The target was a bacterial carrier domain-containing protein.

Target sequence: MDKNQINYIVINVIQEYCATNGLVIKDLDKDTPLIGSARILDSMGLVNIVVDIETAFLDEDIEISLTSETAMSGRISPFRTIGSLCNFIARQLGLEE

Starting binder sequence: SRRERRRRSRRLELLLRRVPVLLKIFYNDIMNEIIDVWEETGSLEAYKEAKKEGEKKWKKILKEAEEIVKKTEKLLKEEQ

Computed backbone of the complex, before any changes:
Amino acid sequence: MDKNQINYIVINVIQEYCATNGLVIKDLDKDTPLIGSARILDSMGLVNIVVDIETAFLDEDIEISLTSETAMSGRISPFRTIGSLCNFIARQLGLEE
Amino acid sequence: SRRERRRRSRRLELLLRRVPVLLKIFYNDIMNEIIDVWEETGSLEAYKEAKKEGEKKWKKILKEAEEIVKKTEKLLKEEQ
Repeated sequence: MDKNQINYIVINVIQEYCATNGLVIKDLDKDTPLIGSARILDSMGLVNIVVDIETAFLDEDIEISLTSETAMSGRISPFRTIGSLCNFIARQLGLEE
Repeated sequence: SRRERRRRSRRLELLLRRVPVLLKIFYNDIMNEIIDVWEETGSLEAYKEAKKEGEKKWKKILKEAEEIVKKTEKLLKEEQ
């Protein structure tokens, strides 16, 4: 599991959610906001993708937690953008570059 | 099938567990937006407006979370 695979899984989950819910999001990339005023998803959307991302990694026999105390304690949330979320997952899996 | 029902039930259970934690994320995001306004402007008027807008956003999020929980609990009951 490398950073490119993490990015693929995360973006794929978000794309599938958008398709299922009739949301047209054109260019998902590392800078796409997930929280804040410019976020692409409402609160229900974020909850759903968190569950689906954790499930997608578990389907690969990789257990991650997007809701750990580490995720909650910093001023800069791992949920700020797609990029920050992918970096948080990579750090949790011990992938440092 | 029974396997598909188990997967849906598992997903719904995870959803319920994640709502309270994600509420903390949204709350912290709102508070950080308010703090950022103060730190960037030093304006009491801008701070008060950011705080009022933050309270409105938080009330909306709480209502949405209540709806998610109610819907999810209903669906779990139906899977049993």

All structures and binding outcomes here were computed, and none was checked by experiment.

## Design 1

The L22M-containing pair, L22->M + K57->R, was predicted to bind far more tightly than the start. On binder helix 1, L22 had touched target V47 and V50; M22 also reached L46, T67 and F79, plausibly because flexible methionine fitted this largely hydrophobic patch. On helix 2, K57 had lacked a steady partner, whereas R57 sat near the like-charged target R39. Neither mutation was tested alone, and both entered the incumbent, the best design so far.

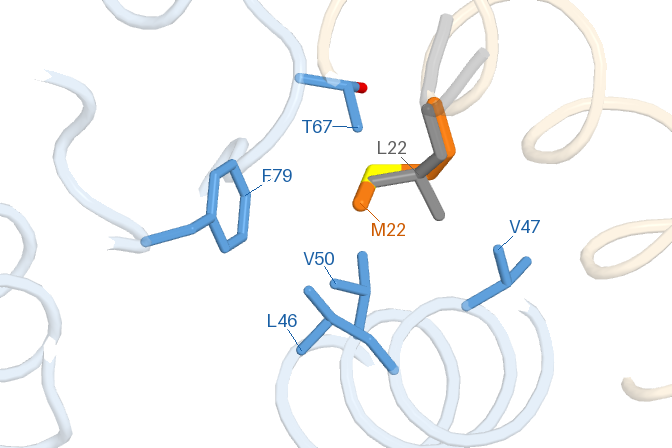
L22->M beside target L46, V47, V50, T67 and F79, with the old side chain gray, the new one orange and target residues blue. Only one of the repeated predictions is pictured each time, with dashes for its possible hydrogen bonds; the text goes by what most predictions agree on, which may be fewer bonds.

## Design 2

Consider R18->K. Relative to the incumbent, predicted affinity was raised. On helix 1, lysine kept arginine's salt bridge to target E54 and its packing against V51 and T67, while adding contact with V50 and a hydrogen bond to T67. The slimmer cation may have fitted better where hydrophobic and acidic surfaces meet. K18 was carried forward.

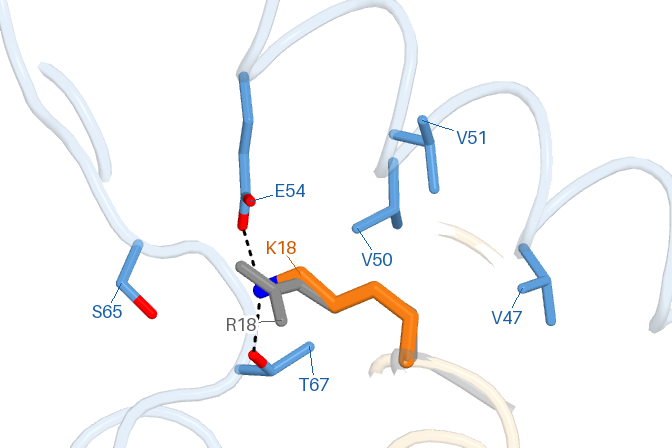
R18->K with target V50, V51, E54 and T67.

## Design 3

The binder was modified through I68->F, and its modelled affinity rose. Both side chains rested on target M44 from helix 2, but an aromatic ring probably offered methionine a broader face. Elsewhere, binder N32 gained packing against target R75. F68 joined the incumbent.

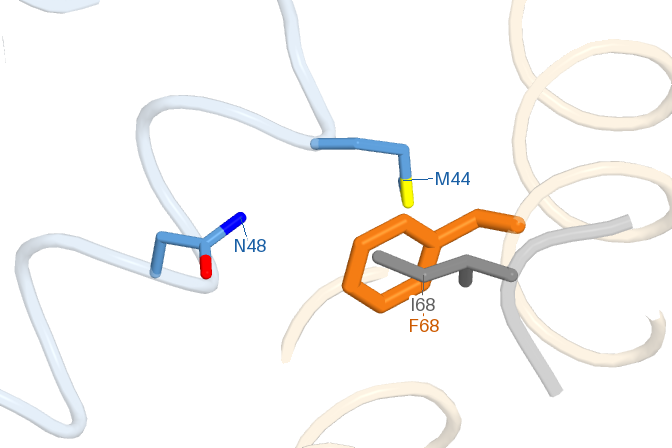
I68->F with target M44 and N48.

## Design 4

Given F26->Y + F68->L, the binder was expected to bind worse. On helix 1, Y26 kept target I35, S43 and L46 and hydrogen-bonded to the S43 backbone, but lost V47. L68 still touched target M44. Binder E64 gained a hydrogen bond to target S43, while binder M22 lost target F79. The new polar contacts apparently did not repay the altered packing, though either mutation could have been responsible. Both were dropped.

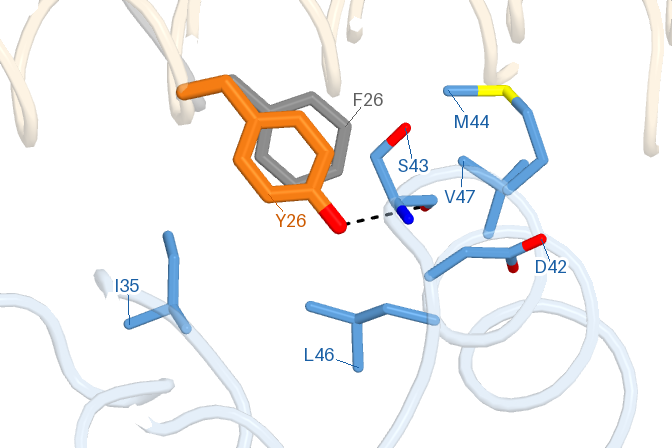
F26->Y with target I35, S43, L46 and V47.

## Design 5

Next came R57->V. Predicted verdict: neutral. Valine removed the like-charge pairing with target R39 and made no lasting contact of its own. Arginine thus seemed dispensable, pointing indirectly to M22 as the source of the first gain. The incumbent stood.

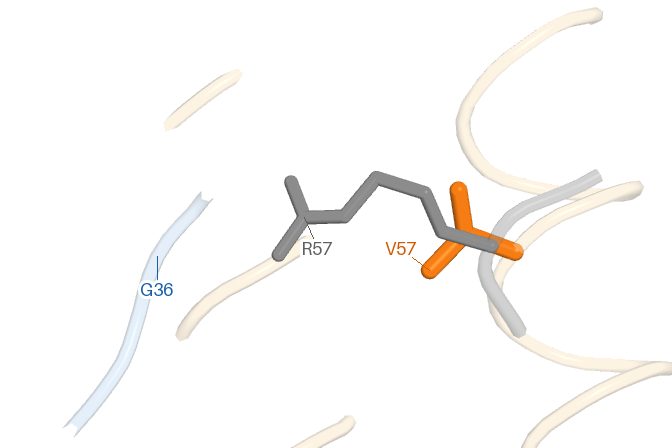
R57->V with target G36.

## Design 6

The D29->N variant's computed affinity was maintained. Aspartate and asparagine both lay against target I35 from helix 1, suggesting that this contact did not need a negative charge. D29 stayed.

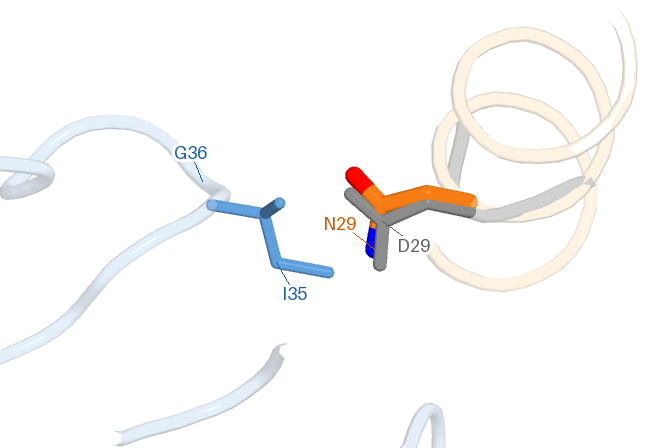
D29->N with target I35 and G36.

## Design 7

Taken alone, N32->S was predicted to leave binding about as tight as the incumbent's. N32, on helix 1, had packed against target R75 and hydrogen-bonded to its backbone; serine only grazed it. Binder E39 also lost its salt bridge to target R75, and binder I25 lost target T67. The contacts did not explain why this cost so little. N32 remained.

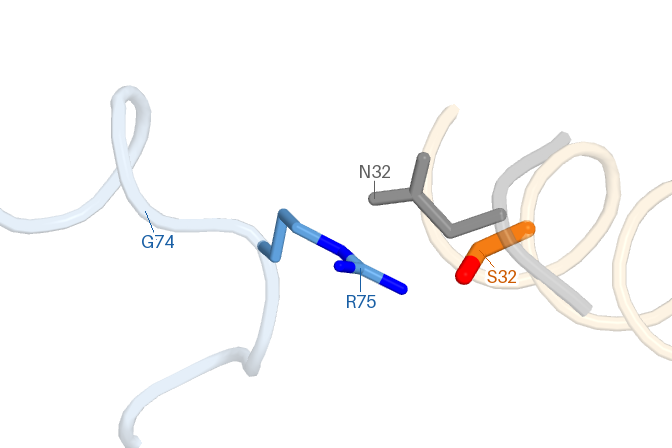
N32->S with target G74 and R75.

## Design 8

Consider R57->L. Modelled affinity was neither raised nor lowered. Leucine merely brushed target R39, removing arginine's charge, but binder K60 now approached that same positive residue. Binder D29 gained a salt bridge to target R80, and binder E64 a hydrogen bond to target S43. One repulsion may simply have replaced another, and the incumbent was kept.

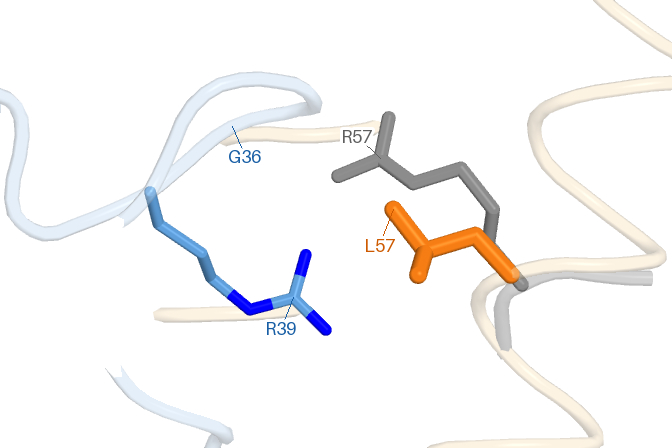
R57->L with target G36 and R39.

## Design 9

The binder was altered through K24->Q + F68->I, and its predicted affinity fell. On helix 1, Q24 settled against target M72, which lysine had hardly reached. I68 still met target M44, but packing was lost between binder I25 and target T67, and between binder N32 and target R75. Since this reversed design 3, losing the ring was the likelier cause. Neither mutation was kept.

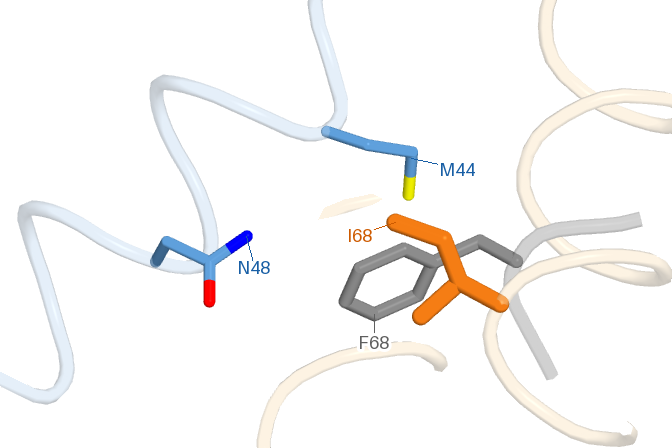
F68->I with target M44 and N48.

## Design 10

Given N32->Y, the binder was expected to bind no differently. Tyrosine leaned on target R75 without asparagine's backbone hydrogen bond. Together with the serine result, this suggested that neither that bond nor side-chain size mattered much here. The incumbent stood.

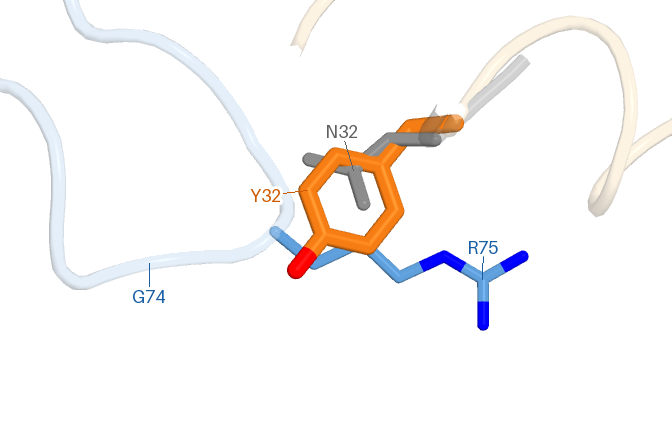
N32->Y with target G74 and R75.

## Design 11

L44->K was assessed. Computed verdict: neutral. This position on binder helix 2 had no stable target contact with either side chain, which probably explained why a charge was tolerated. L44 stayed.

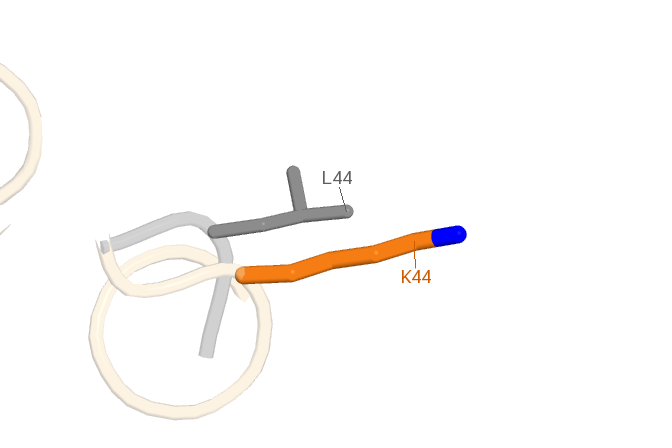
L44->K, with no target residue near enough to draw.

## Design 12

The E39->D variant's predicted affinity was essentially unchanged. Although shorter, aspartate preserved the salt bridge from the end of helix 1 to target R75, whose long, flexible side chain could presumably accommodate either acid. The binder kept E39.

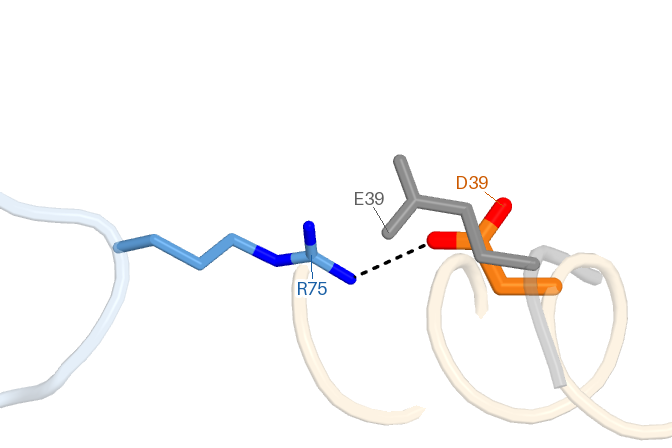
E39->D with target R75.

## Design 13

Taken together, I25->M + D29->F gave a binder modelled to bind about as tightly as the incumbent. On helix 1, M25 held target M72 and F79 but gave up T67, while F29 added target G36 to the existing I35 contact. Binder M22 lost target F79. Gains and losses may have cancelled, or each may have been small. Neither mutation advanced.

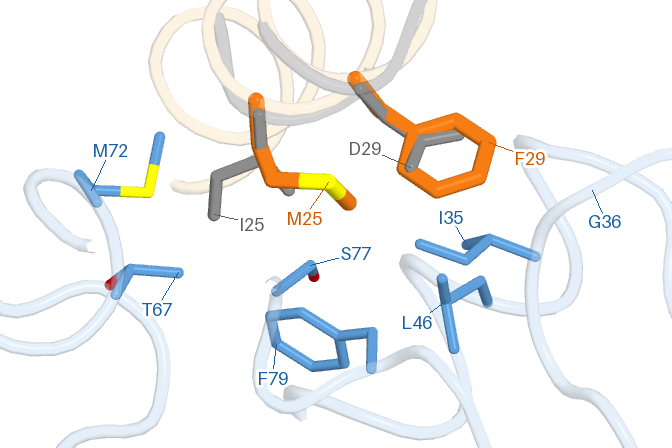
I25->M + D29->F with target I35, G36, T67, M72 and F79.

## Design 14

Consider E55->K. Predicted affinity stayed level with the incumbent's. Neither residue engaged the target steadily from helix 2, so the charge reversal probably lay too far away to matter. Binder M22 again lost target F79 without evident cost. E55 remained.

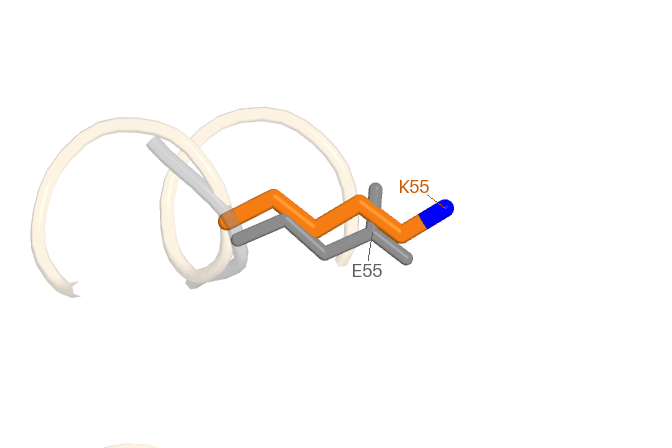
E55->K, with no target residue within drawing range.

## Design 15

The binder was changed through I61->F + F68->I, and its computed affinity fell sharply. On helix 2, I61 had rested on target S43; F61 met target R39 instead, while I68 stayed on target M44. Binder E64 gained packing and a hydrogen bond with target S43, but binder M22, I25 and F26 lost target F79, T67 and V47, respectively.

The drop exceeded that of design 9, which also carried I68, so bulk at position 61 may have disturbed the seating of both helices. F61 was never tested alone, however, and the pair was discarded.

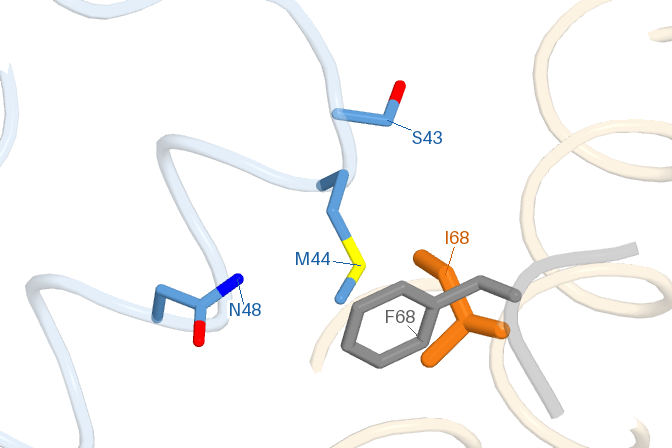
F68->I with target S43, M44 and N48.

## Design 16

With L14->A, the binder was expected to bind much as before. Alanine on helix 1 still reached target V51, suggesting that leucine's extra carbons contributed little. The incumbent was retained.

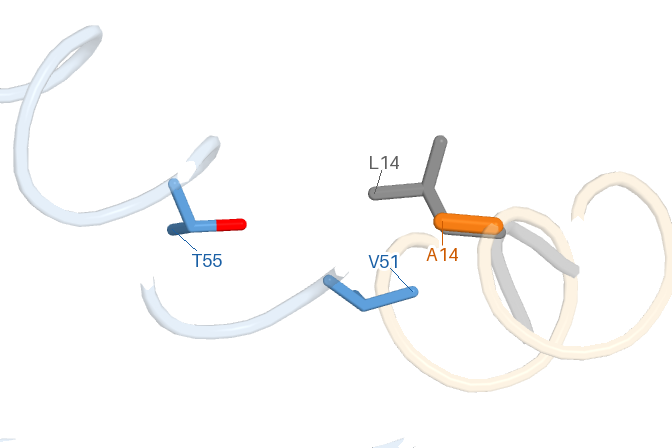
L14->A with target V51 and T55.

## Design 17

F26->I + D29->I was evaluated. Predicted verdict: neutral. I26 kept target S43 but lost I35, L46 and V47, while I29 held target I35 and added S77. Binder N32 let go of target R75. Hydrophobic packing at position 29 might have offset the missing ring, but the contacts did not settle this. Neither mutation was adopted.

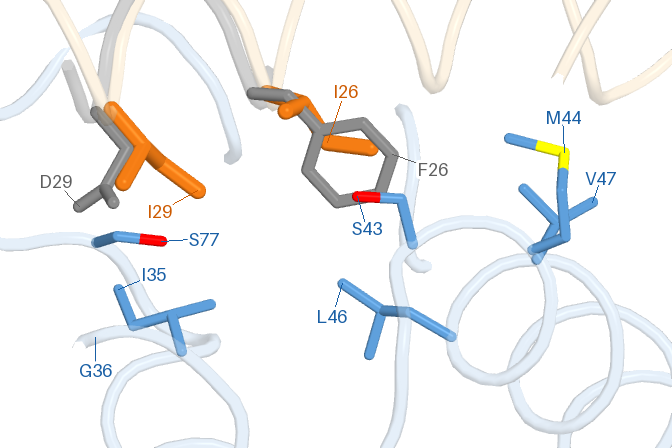
F26->I + D29->I with target I35, S43, L46, V47 and S77.

## Design 18

The K18->W + I35->N variant's modelled affinity decreased. Tryptophan kept packing against target V50, V51 and T67 and added L66 and F79, but forfeited the E54 salt bridge and the T67 hydrogen bond. Farther along helix 1, binder I35 had skimmed target R75, whereas N35 found no steady partner.

Neighbours shifted too: binder I25 traded target T67 for I35, binder F26 traded target V47 for R39, binder M22 lost target V50, and binder D29 gained a hydrogen bond to the target G36 backbone. Lost polar pairing and crowding by tryptophan were plausible causes, although the mutations were not separated. Both were dropped.

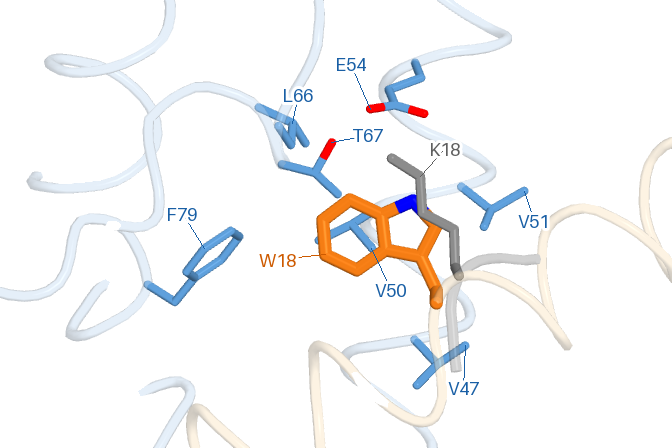
K18->W with target V50, V51, E54, L66, T67 and F79.

## The overall best

Design 3, carrying R18->K + L22->M + K57->R + I68->F, remained the incumbent. It was predicted to bind far better than the start, with a confidently modelled interface.

Final binder sequence: SRRERRRRSRRLELLLRKVPVMLKIFYNDIMNEIIDVWEETGSLEAYKEAKKEGEKRWKKILKEAEEFVKKTEKLLKEEQ

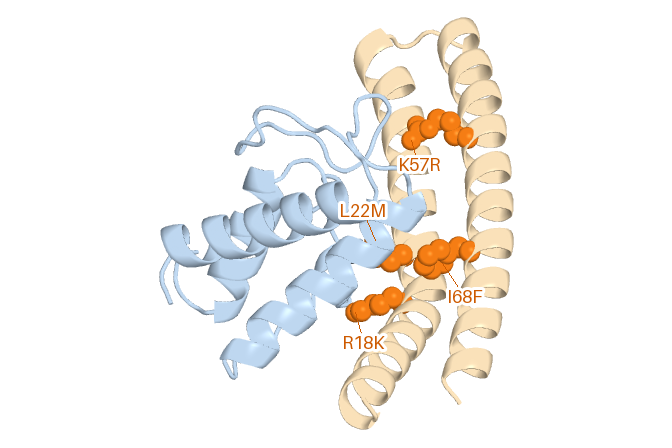
The whole final complex, with the target pale blue, the binder pale orange and side chains that differ from the start as orange spheres.

## What the predictions favored

The predictions favored a hydrophobic stripe on binder helix 1, with flexible M22 against target L46, V47, V50 and F79. Binder L15, V21, I25 and F26 extended it, although positions 25 and 26 accepted other nonpolar residues in paired mutations. Beside the stripe, lysine was preferred at binder position 18, where it could both pack and pair with target E54. On helix 2, the preferred combination was aromatic F68 on target M44 and the smaller I61 on target S43.

At the edges, binder R11 paired with target D52, and binder D36 and E39 with target R75, but these charges were never removed by mutation. Binder positions 14, 29, 32, 44, 55 and 57 tolerated the substitutions tried without predicted benefit.

The changes to avoid, each seen in a double mutant with weaker predicted binding, were an aliphatic residue at 68, tyrosine at 26, phenylalanine at 61 and tryptophan at 18. Overall, the models appeared to favor side chains that fitted the target's hydrophobic patch while leaving their neighbours' packing intact.